Q: What surface of the target does the binder cover?

A: The target is a bacterial HEPN domain-containing protein. The binder, a nanobody, covers a mostly helical patch where the two ends of the target chain meet a short stretch from its middle. Greasy side chains lie there among several lysines.

Q: These are the starting sequences.

Target: MKESLQSLIDKASRSLKAAERLLEERDFDFSASRSYYAMFYMAEALLFSKGLSFSKHSAVISAFYEYFVKPGIFPKELHQAFHHAFEQRQEGEYGFTRPFPEEEAQALLQKAKEFVEELKAHLVKGF

Nanobody: EVQLQASGGGLVQAGGSLRLSCAASGSTSSLVGMAWYRQSPGKERELVAKSILDLTYYADSVKGRFTISNDAAKNTVDLQMNSLKPEDTAVYYCNAFDLYGLRLGNDGLGVWGQGTQVTVSS

Predicted starting complex, target first:
């Protein structure tokens, strides 16, 4: 229990650091992927702190909305950023047929930093 | 069962510093966090600082002056209090909680230590 929560939070933080290094190296699609995983692990950590876990990425994204956005704990913009990052990960267009845009990788990393920071603050502060 | 021992309180002049320490003993493996609260006469106990798995939270009234830190090897959580003001005068309590306590969103079901008095003279 304690080790799983700590592992998820650590993975979120390490994913942000990896995304930043990849962005600096101009590996934009890999940076975007790590930005998504930072949000994903942090959402899993928050859900896990409520006794919830899910096997599918889409279920985690939906549960984050249901338990934290729909009741008004977080603004819709955080869910929109999370869902957008998930969709970017799913699109084969950037990874196969054309380069992932630098501006999109930068925006995703910034959104991921904000997402992770907000969820960490909520987890430690509590309600 | 978990037992908490708080120490480090005392009398200090305004502007001074104190370091409180809270040591946990017993069945500590399930704990995910520890916190410091304080209570002034006639007031409700208020959260001062909280630490959960290296994440930290501070009340607005103490940000920048107080620092919470943990030592996992010793199962202790310290509160370094700098630039103390007379309004920091209170009994300080440490509290520890597991994942179940975290899920409740406040500190009602955790384990509490005995208080330690902090008095800040002007």
């Amino acid at each position: 229990m304690k080790e799983s929560l700590q592992s998820l939070i650590d993975k979120a933080s390490r994913s942000l650091k990896a995304a930043e290094r990849l962005l600096e190296e101009r590996d934009f699609d890999f940076s975007a992927s790590r930005s998504y995983y930072a949000m994903f692990y942090m959402a899993e950590a928050l859900l896990f702190s409520k006794g919830l876990s899910f096997s599918k990425h889409s279920a985690v994204i939906s549960a984050f909305y249901e338990y934290f956005v729909k009741p008004g704990i977080f603004p819709k913009e955080l869910h929109q950023a999370f869902h957008h990052a998930f969709e970017q990960r799913q699109e084969g267009e950037y990874g196969f047929t054309r380069p992932f845009p630098e501006e999109e990788a930068q925006a995703l990393l910034q959104k991921a930093k904000e997402f992770v920071e907000e969820l960490k603050a909520h987890l430690v502060k509590g309600f | 069962e978990v037992q908490l021992q708080a120490s480090g309180g005392g009398l200090v002049q305004a502007g001074g510093s104190l370091r409180l320490s809270c040591a946990a003993s017993g069945s500590t493996s399930s704990l995910v966090g520890m916190a410091w609260y304080r209570q002034s006469p006639g007031k409700e106990r208020e959260l001062v600082a909280k630490s959960i798995l290296d994440l930290t939270y501070y009340a607005d009234s103490v940000k920048g002056r107080f620092t919470i830190s943990n030592d996992a090897a010793k199962n202790t959580v310290d509160l370094q209090m700098n630039s103390l003001k007379p309004e920091d005068t209170a009994v300080y309590y440490c509290n520890a909680f597991d994942l179940y306590g975290l899920r409740l969103g406040n500190d009602g079901l955790g384990v509490w230590g005995q208080g330690t008095q902090v008095t800040v003279s002007s």

How should I read the results?

A: All structures and all effects on binding are computed, not measured. Numbering runs sequentially along each chain and follows no antibody scheme. Each mutant is built from and compared with the reference, the best design so far.

Q: What does leucine 55 to tyrosine do?

A: The binder's Leu55, in CDR2, rests against the target's Lys120 and Val124. Predicted binding is greatly reduced, and no reliable pose emerges. A long ring with a polar tip may fit this spot less well than a compact hydrocarbon.

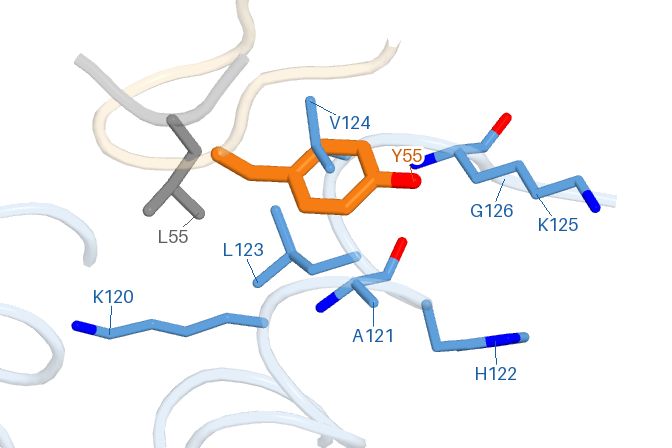
Leucine 55 to tyrosine, overlaid on the reference pose near target Lys120 and Val124, with the old side chain gray, the new one orange and the target blue. These views use one predicted model apiece and draw its polar contacts as dashes; the description keeps to bonds found in a majority of the models.

Q: And arginine 103 to leucine?

A: Arg103, in CDR3, hydrogen-bonds to the backbone of target Ser49 and lies against target Lys50. The replacement is predicted to be strongly deleterious, leaving the placement uncertain. Leucine's branched bulk may sit poorly so close to the target's backbone.

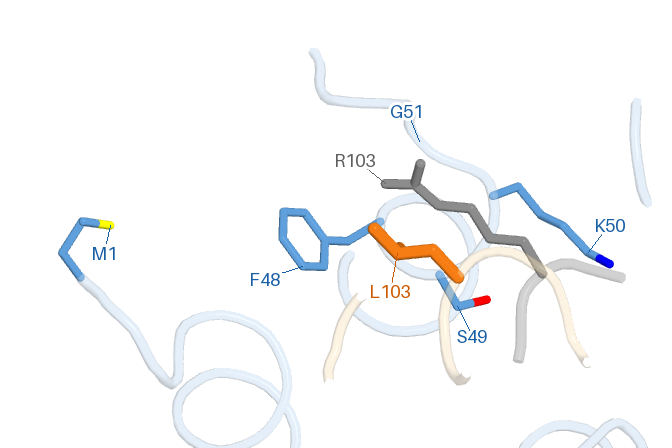
Arginine 103 to leucine, beside target Ser49 and Lys50.

Q: What about arginine 103 to glycine?

A: This removes the whole side chain facing target Ser49 and Lys50. Predicted binding is again sharply reduced, with no dependable pose. Glycine offers little to pack with and may make the loop too flexible.

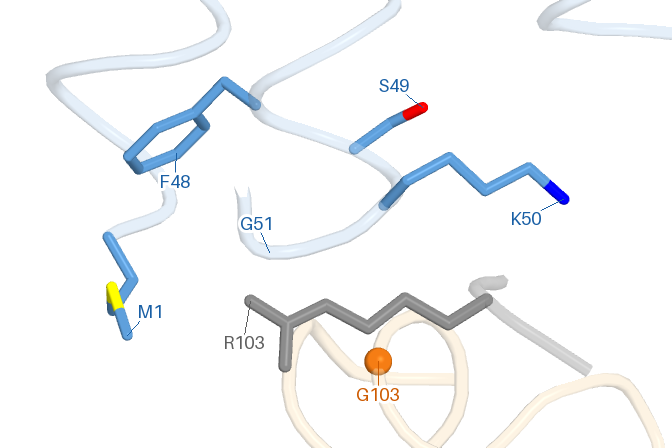
Arginine 103 to glycine, overlaid on the reference pose near target Ser49 and Lys50.

Q: How does arginine 103 to tyrosine fare?

A: An aromatic ring takes arginine's place by the same two target residues. It is predicted to be deleterious, though less severely than leucine or glycine. The pose is unresolved, so an awkward fit for the rigid ring is only a guess.

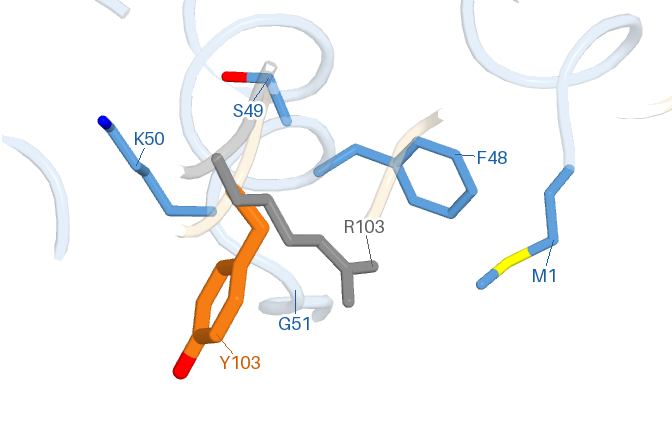
Arginine 103 to tyrosine, beside target Ser49 and Lys50.

Q: What happens with arginine 103 to alanine plus aspartate 107 to proline?

A: Arg103 meets target Ser49 and Lys50, while Asp107, also in CDR3, has no lasting contact with the target. Predicted binding is improved, and this mutant becomes the reference. Ala103 forms a backbone-to-backbone hydrogen bond with Ser49 and still touches target Lys50, while Pro107 makes no consistent contact. A methyl group may let the backbones approach, and proline may stiffen the loop, but neither replacement can be credited alone.

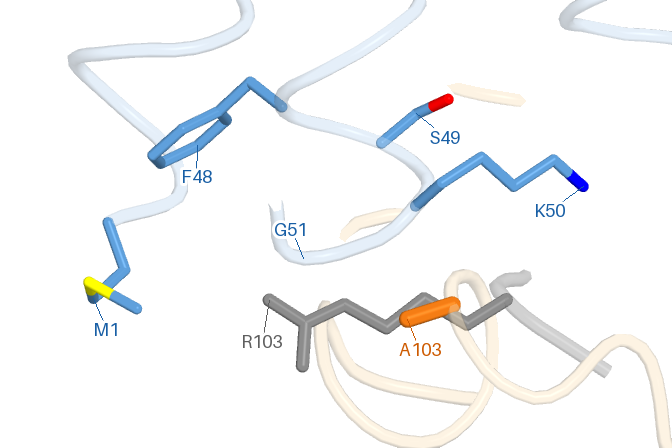
Arginine 103 to alanine, beside target Ser49 and Lys50.

Q: What does leucine 53 to phenylalanine do?

A: Leu53, in CDR2, leans on Leu5 and Gln6 of the target's first helix. In this reference, the replacement is predicted to be strongly deleterious. No trustworthy pose results, and the contacts do not explain why.

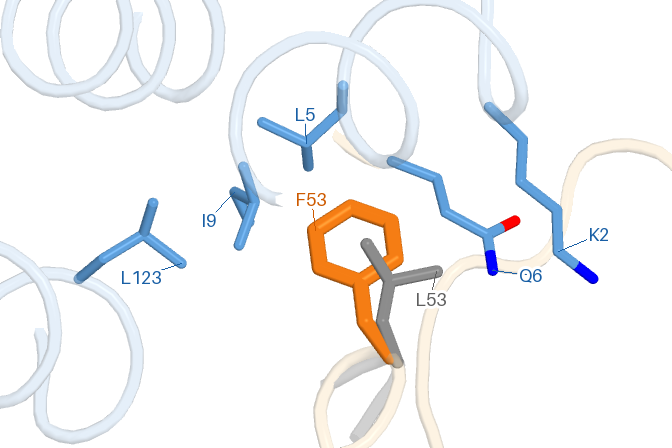
Leucine 53 to phenylalanine, overlaid on the reference pose near target Leu5, Gln6 and Ile9.

Q: And leucine 99 to arginine?

A: In the reference, this CDR3 leucine nestles against target Leu5 and Phe48. Predicted binding is heavily reduced, and the binder finds no settled position. The likely cost is putting a charge against hydrophobic side chains, with the target's positive Lys2 nearby.

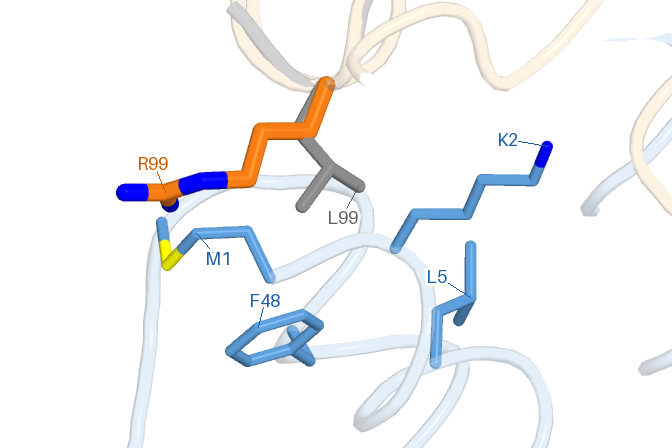
Leucine 99 to arginine, overlaid on the reference pose near target Met1, Lys2, Leu5 and Phe48.

Q: What about valine 32 to threonine?

A: Val32, in CDR1, touches target Lys2 in the starting design but has no persistent contact in the reference. The replacement is predicted to be very deleterious, with no clear pose. Threonine has nearly valine's shape, so its hydroxyl may disturb the binder's own packing.

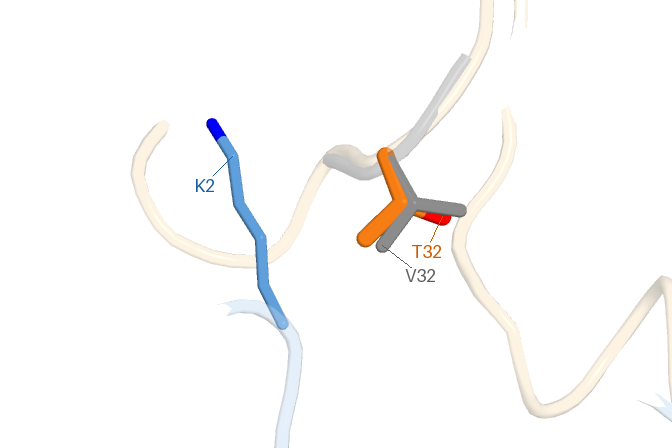
Valine 32 to threonine, overlaid on the reference pose near target Lys2.

Q: How does valine 32 to isoleucine with tyrosine 57 to serine fare?

A: Val32 has no regular partner on the target, whereas Tyr57, in CDR2, covers target Val124 and Lys125. Predicted binding is much reduced, and the pose is uncertain. Serine would leave most of that surface uncovered, though the larger isoleucine could also be responsible.

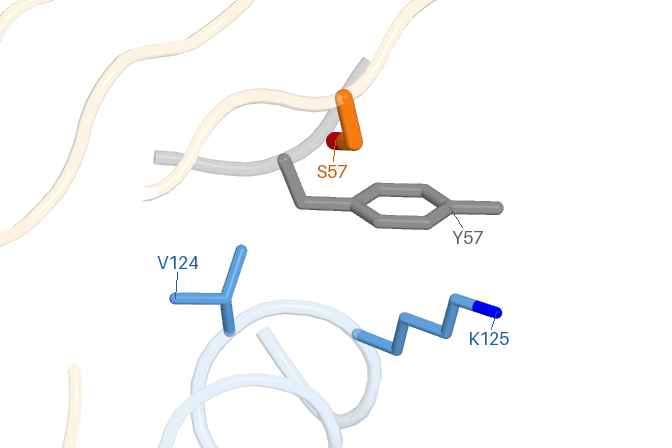
Tyrosine 57 to serine, beside target Val124 and Lys125.

Q: What does leucine 31 to proline do?

A: The backbone of Leu31, in CDR1, hydrogen-bonds to target Lys2 in the starting design, but the reference shows no stable contact here. Proline is predicted to be highly deleterious and gives no credible pose. It restricts the backbone and removes an amide hydrogen, which may reshape the loop.

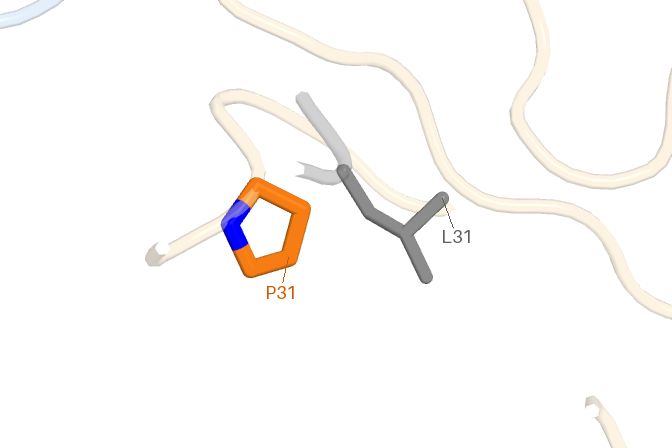
Leucine 31 to proline, with no target residue close enough to be drawn.

Q: And alanine 103 to threonine?

A: Ala103 bonds through its backbone to target Ser49 and touches target Lys50. Predicted binding is reduced, with the placement left in doubt. A branch right next to the backbone may crowd this close approach.

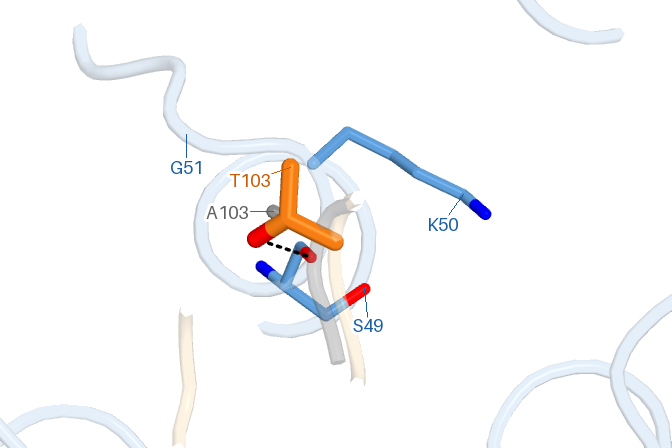
Alanine 103 to threonine, beside target Ser49, Lys50 and Gly51.

Q: What about alanine 103 to proline?

A: This alters the very backbone that pairs with target Ser49, beside target Lys50. It is predicted to be strongly deleterious, and no firm pose appears. Proline cannot donate a backbone hydrogen bond and may also bend the loop away.

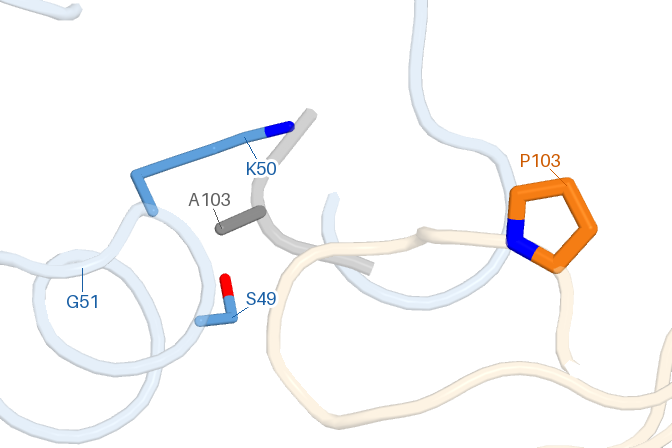
Alanine 103 to proline, overlaid on the reference pose near target Ser49, Lys50 and Gly51.

Q: What happens with leucine 53 to isoleucine plus tyrosine 57 to phenylalanine?

A: Leu53 contacts target Leu5 and Gln6, and Tyr57 contacts target Val124 and Lys125. Together the replacements leave predicted binding greatly reduced, without a reliable pose. The shifted branch at 53, the missing hydroxyl at 57, or both could be the cause.

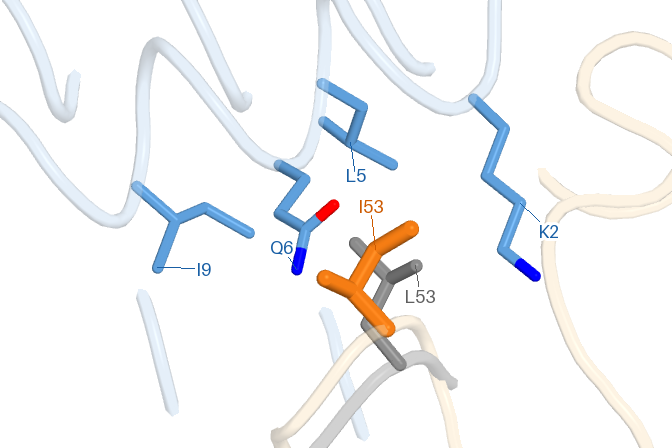
Leucine 53 to isoleucine, beside target Lys2, Leu5, Gln6 and Ile9.

Q: How does threonine 56 to tyrosine fare?

A: Thr56, in CDR2, only grazes target Val124. Predicted binding is essentially unchanged, so the reference keeps threonine. Tyrosine makes the same glancing contact, suggesting that its extra bulk points away from the interface.

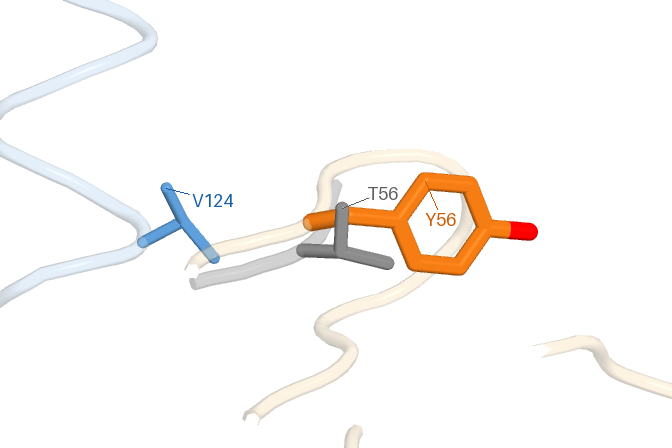
Threonine 56 to tyrosine, beside target Val124.

Q: What does the binder's lysine 50 to arginine do?

A: This CDR2 lysine hydrogen-bonds to the backbone of target Lys125. The replacement is predicted to be beneficial and joins Ala103 and Pro107 in the reference. Arg50 keeps the hydrogen bond and also lies against Phe127, the target's terminal residue. Its longer reach and flat, charged tip probably suit both a backbone carbonyl and an aromatic neighbor.

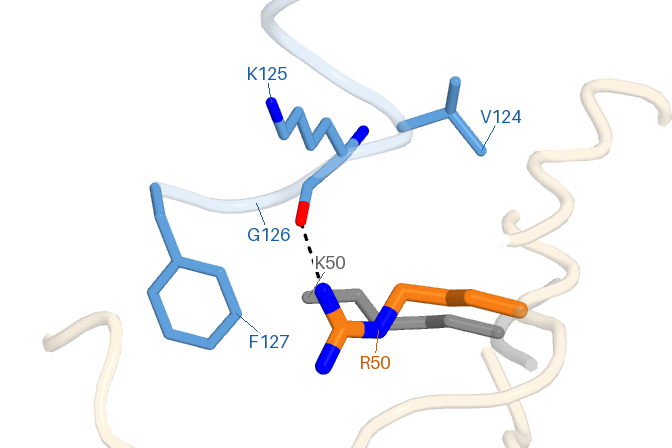
Binder lysine 50 to arginine, beside target Val124, Lys125, Gly126 and Phe127.

Q: What about leucine 55 to tyrosine in this reference?

A: Leu55 still sits against target Lys120 and Val124. Predicted binding is greatly reduced once more, and the pose cannot be trusted. The same result in two backgrounds suggests that tyrosine fits poorly against this helix.

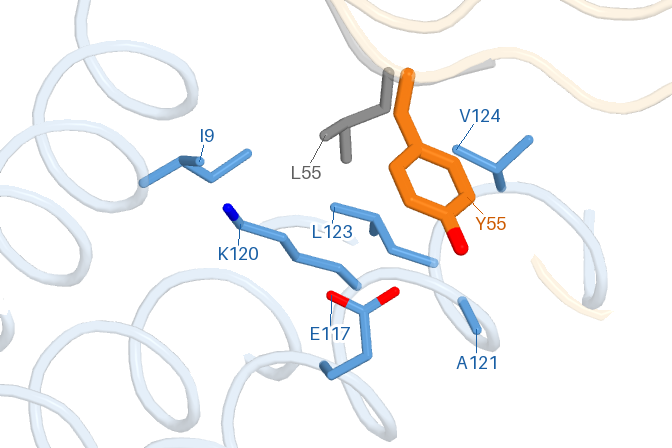
Leucine 55 to tyrosine, beside target Lys120, Leu123 and Val124.

Q: And leucine 53 to phenylalanine in this reference?

A: Leu53 still rests on target Leu5 and Gln6. This time predicted binding is improved, and the mutant becomes the reference. Phe53 keeps both contacts and reaches target Ile9, plausibly burying more hydrophobic surface. Only Arg50 distinguishes this from the earlier Phe53 mutant. It may steady CDR2 enough for the ring to settle, although the contacts do not establish that.

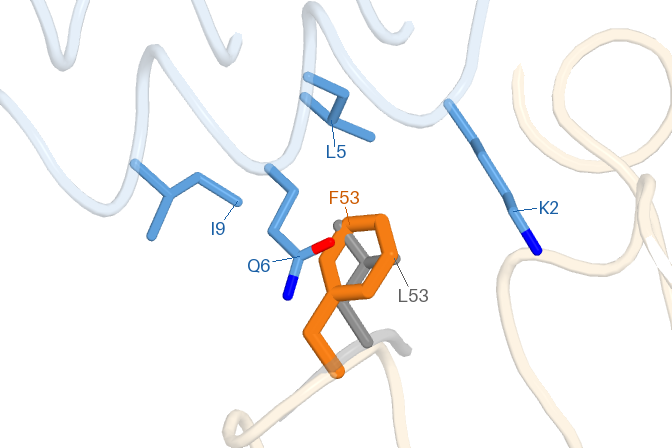
Leucine 53 to phenylalanine, beside target Leu5, Gln6 and Ile9.

Q: Which design is best overall?

A: The one carrying Arg50, Phe53, Ala103 and Pro107. Its predicted binding is greatly improved over the start, though the modelled interface is only moderately certain.

Its sequence is: EVQLQASGGGLVQAGGSLRLSCAASGSTSSLVGMAWYRQSPGKERELVARSIFDLTYYADSVKGRFTISNDAAKNTVDLQMNSLKPEDTAVYYCNAFDLYGLALGNPGLGVWGQGTQVTVSS

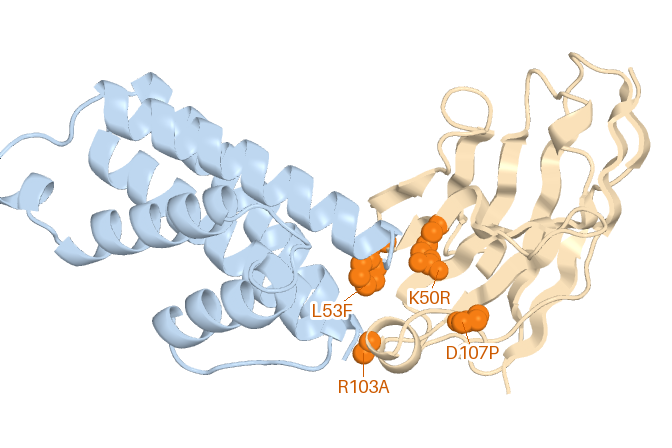
The final complex, with the target pale blue, the binder pale orange and the side chains that differ from the start as orange spheres.

Q: What does this target want from a binder?

A: The predictions favor a largely hydrophobic CDR2 face across the target's first and last helices. The binder's Ile52, Leu55 and Tyr57 gather around target Val124, and Arg50 bonds to the backbone of target Lys125. With that arginine present, phenylalanine is preferred at 53, spanning target Leu5, Gln6 and Ile9.

In CDR3, they favor a hydrophobic residue at 99, where leucine meets target Met1 and Phe48 in the final design. Leu102 touches target Ser49, and Ala103, accompanied by Pro107, pairs with that serine's backbone. CDR1 holds target Lys2 through Val32 and the backbones of Ser29 and Leu31.

They disfavor tyrosine at 55, arginine at 99, proline at 31, threonine at 32, and glycine, proline, threonine, leucine or tyrosine at 103. Tyr57 is safest kept, although it changes only in double mutants, and extra bulk at 56 brings no predicted gain.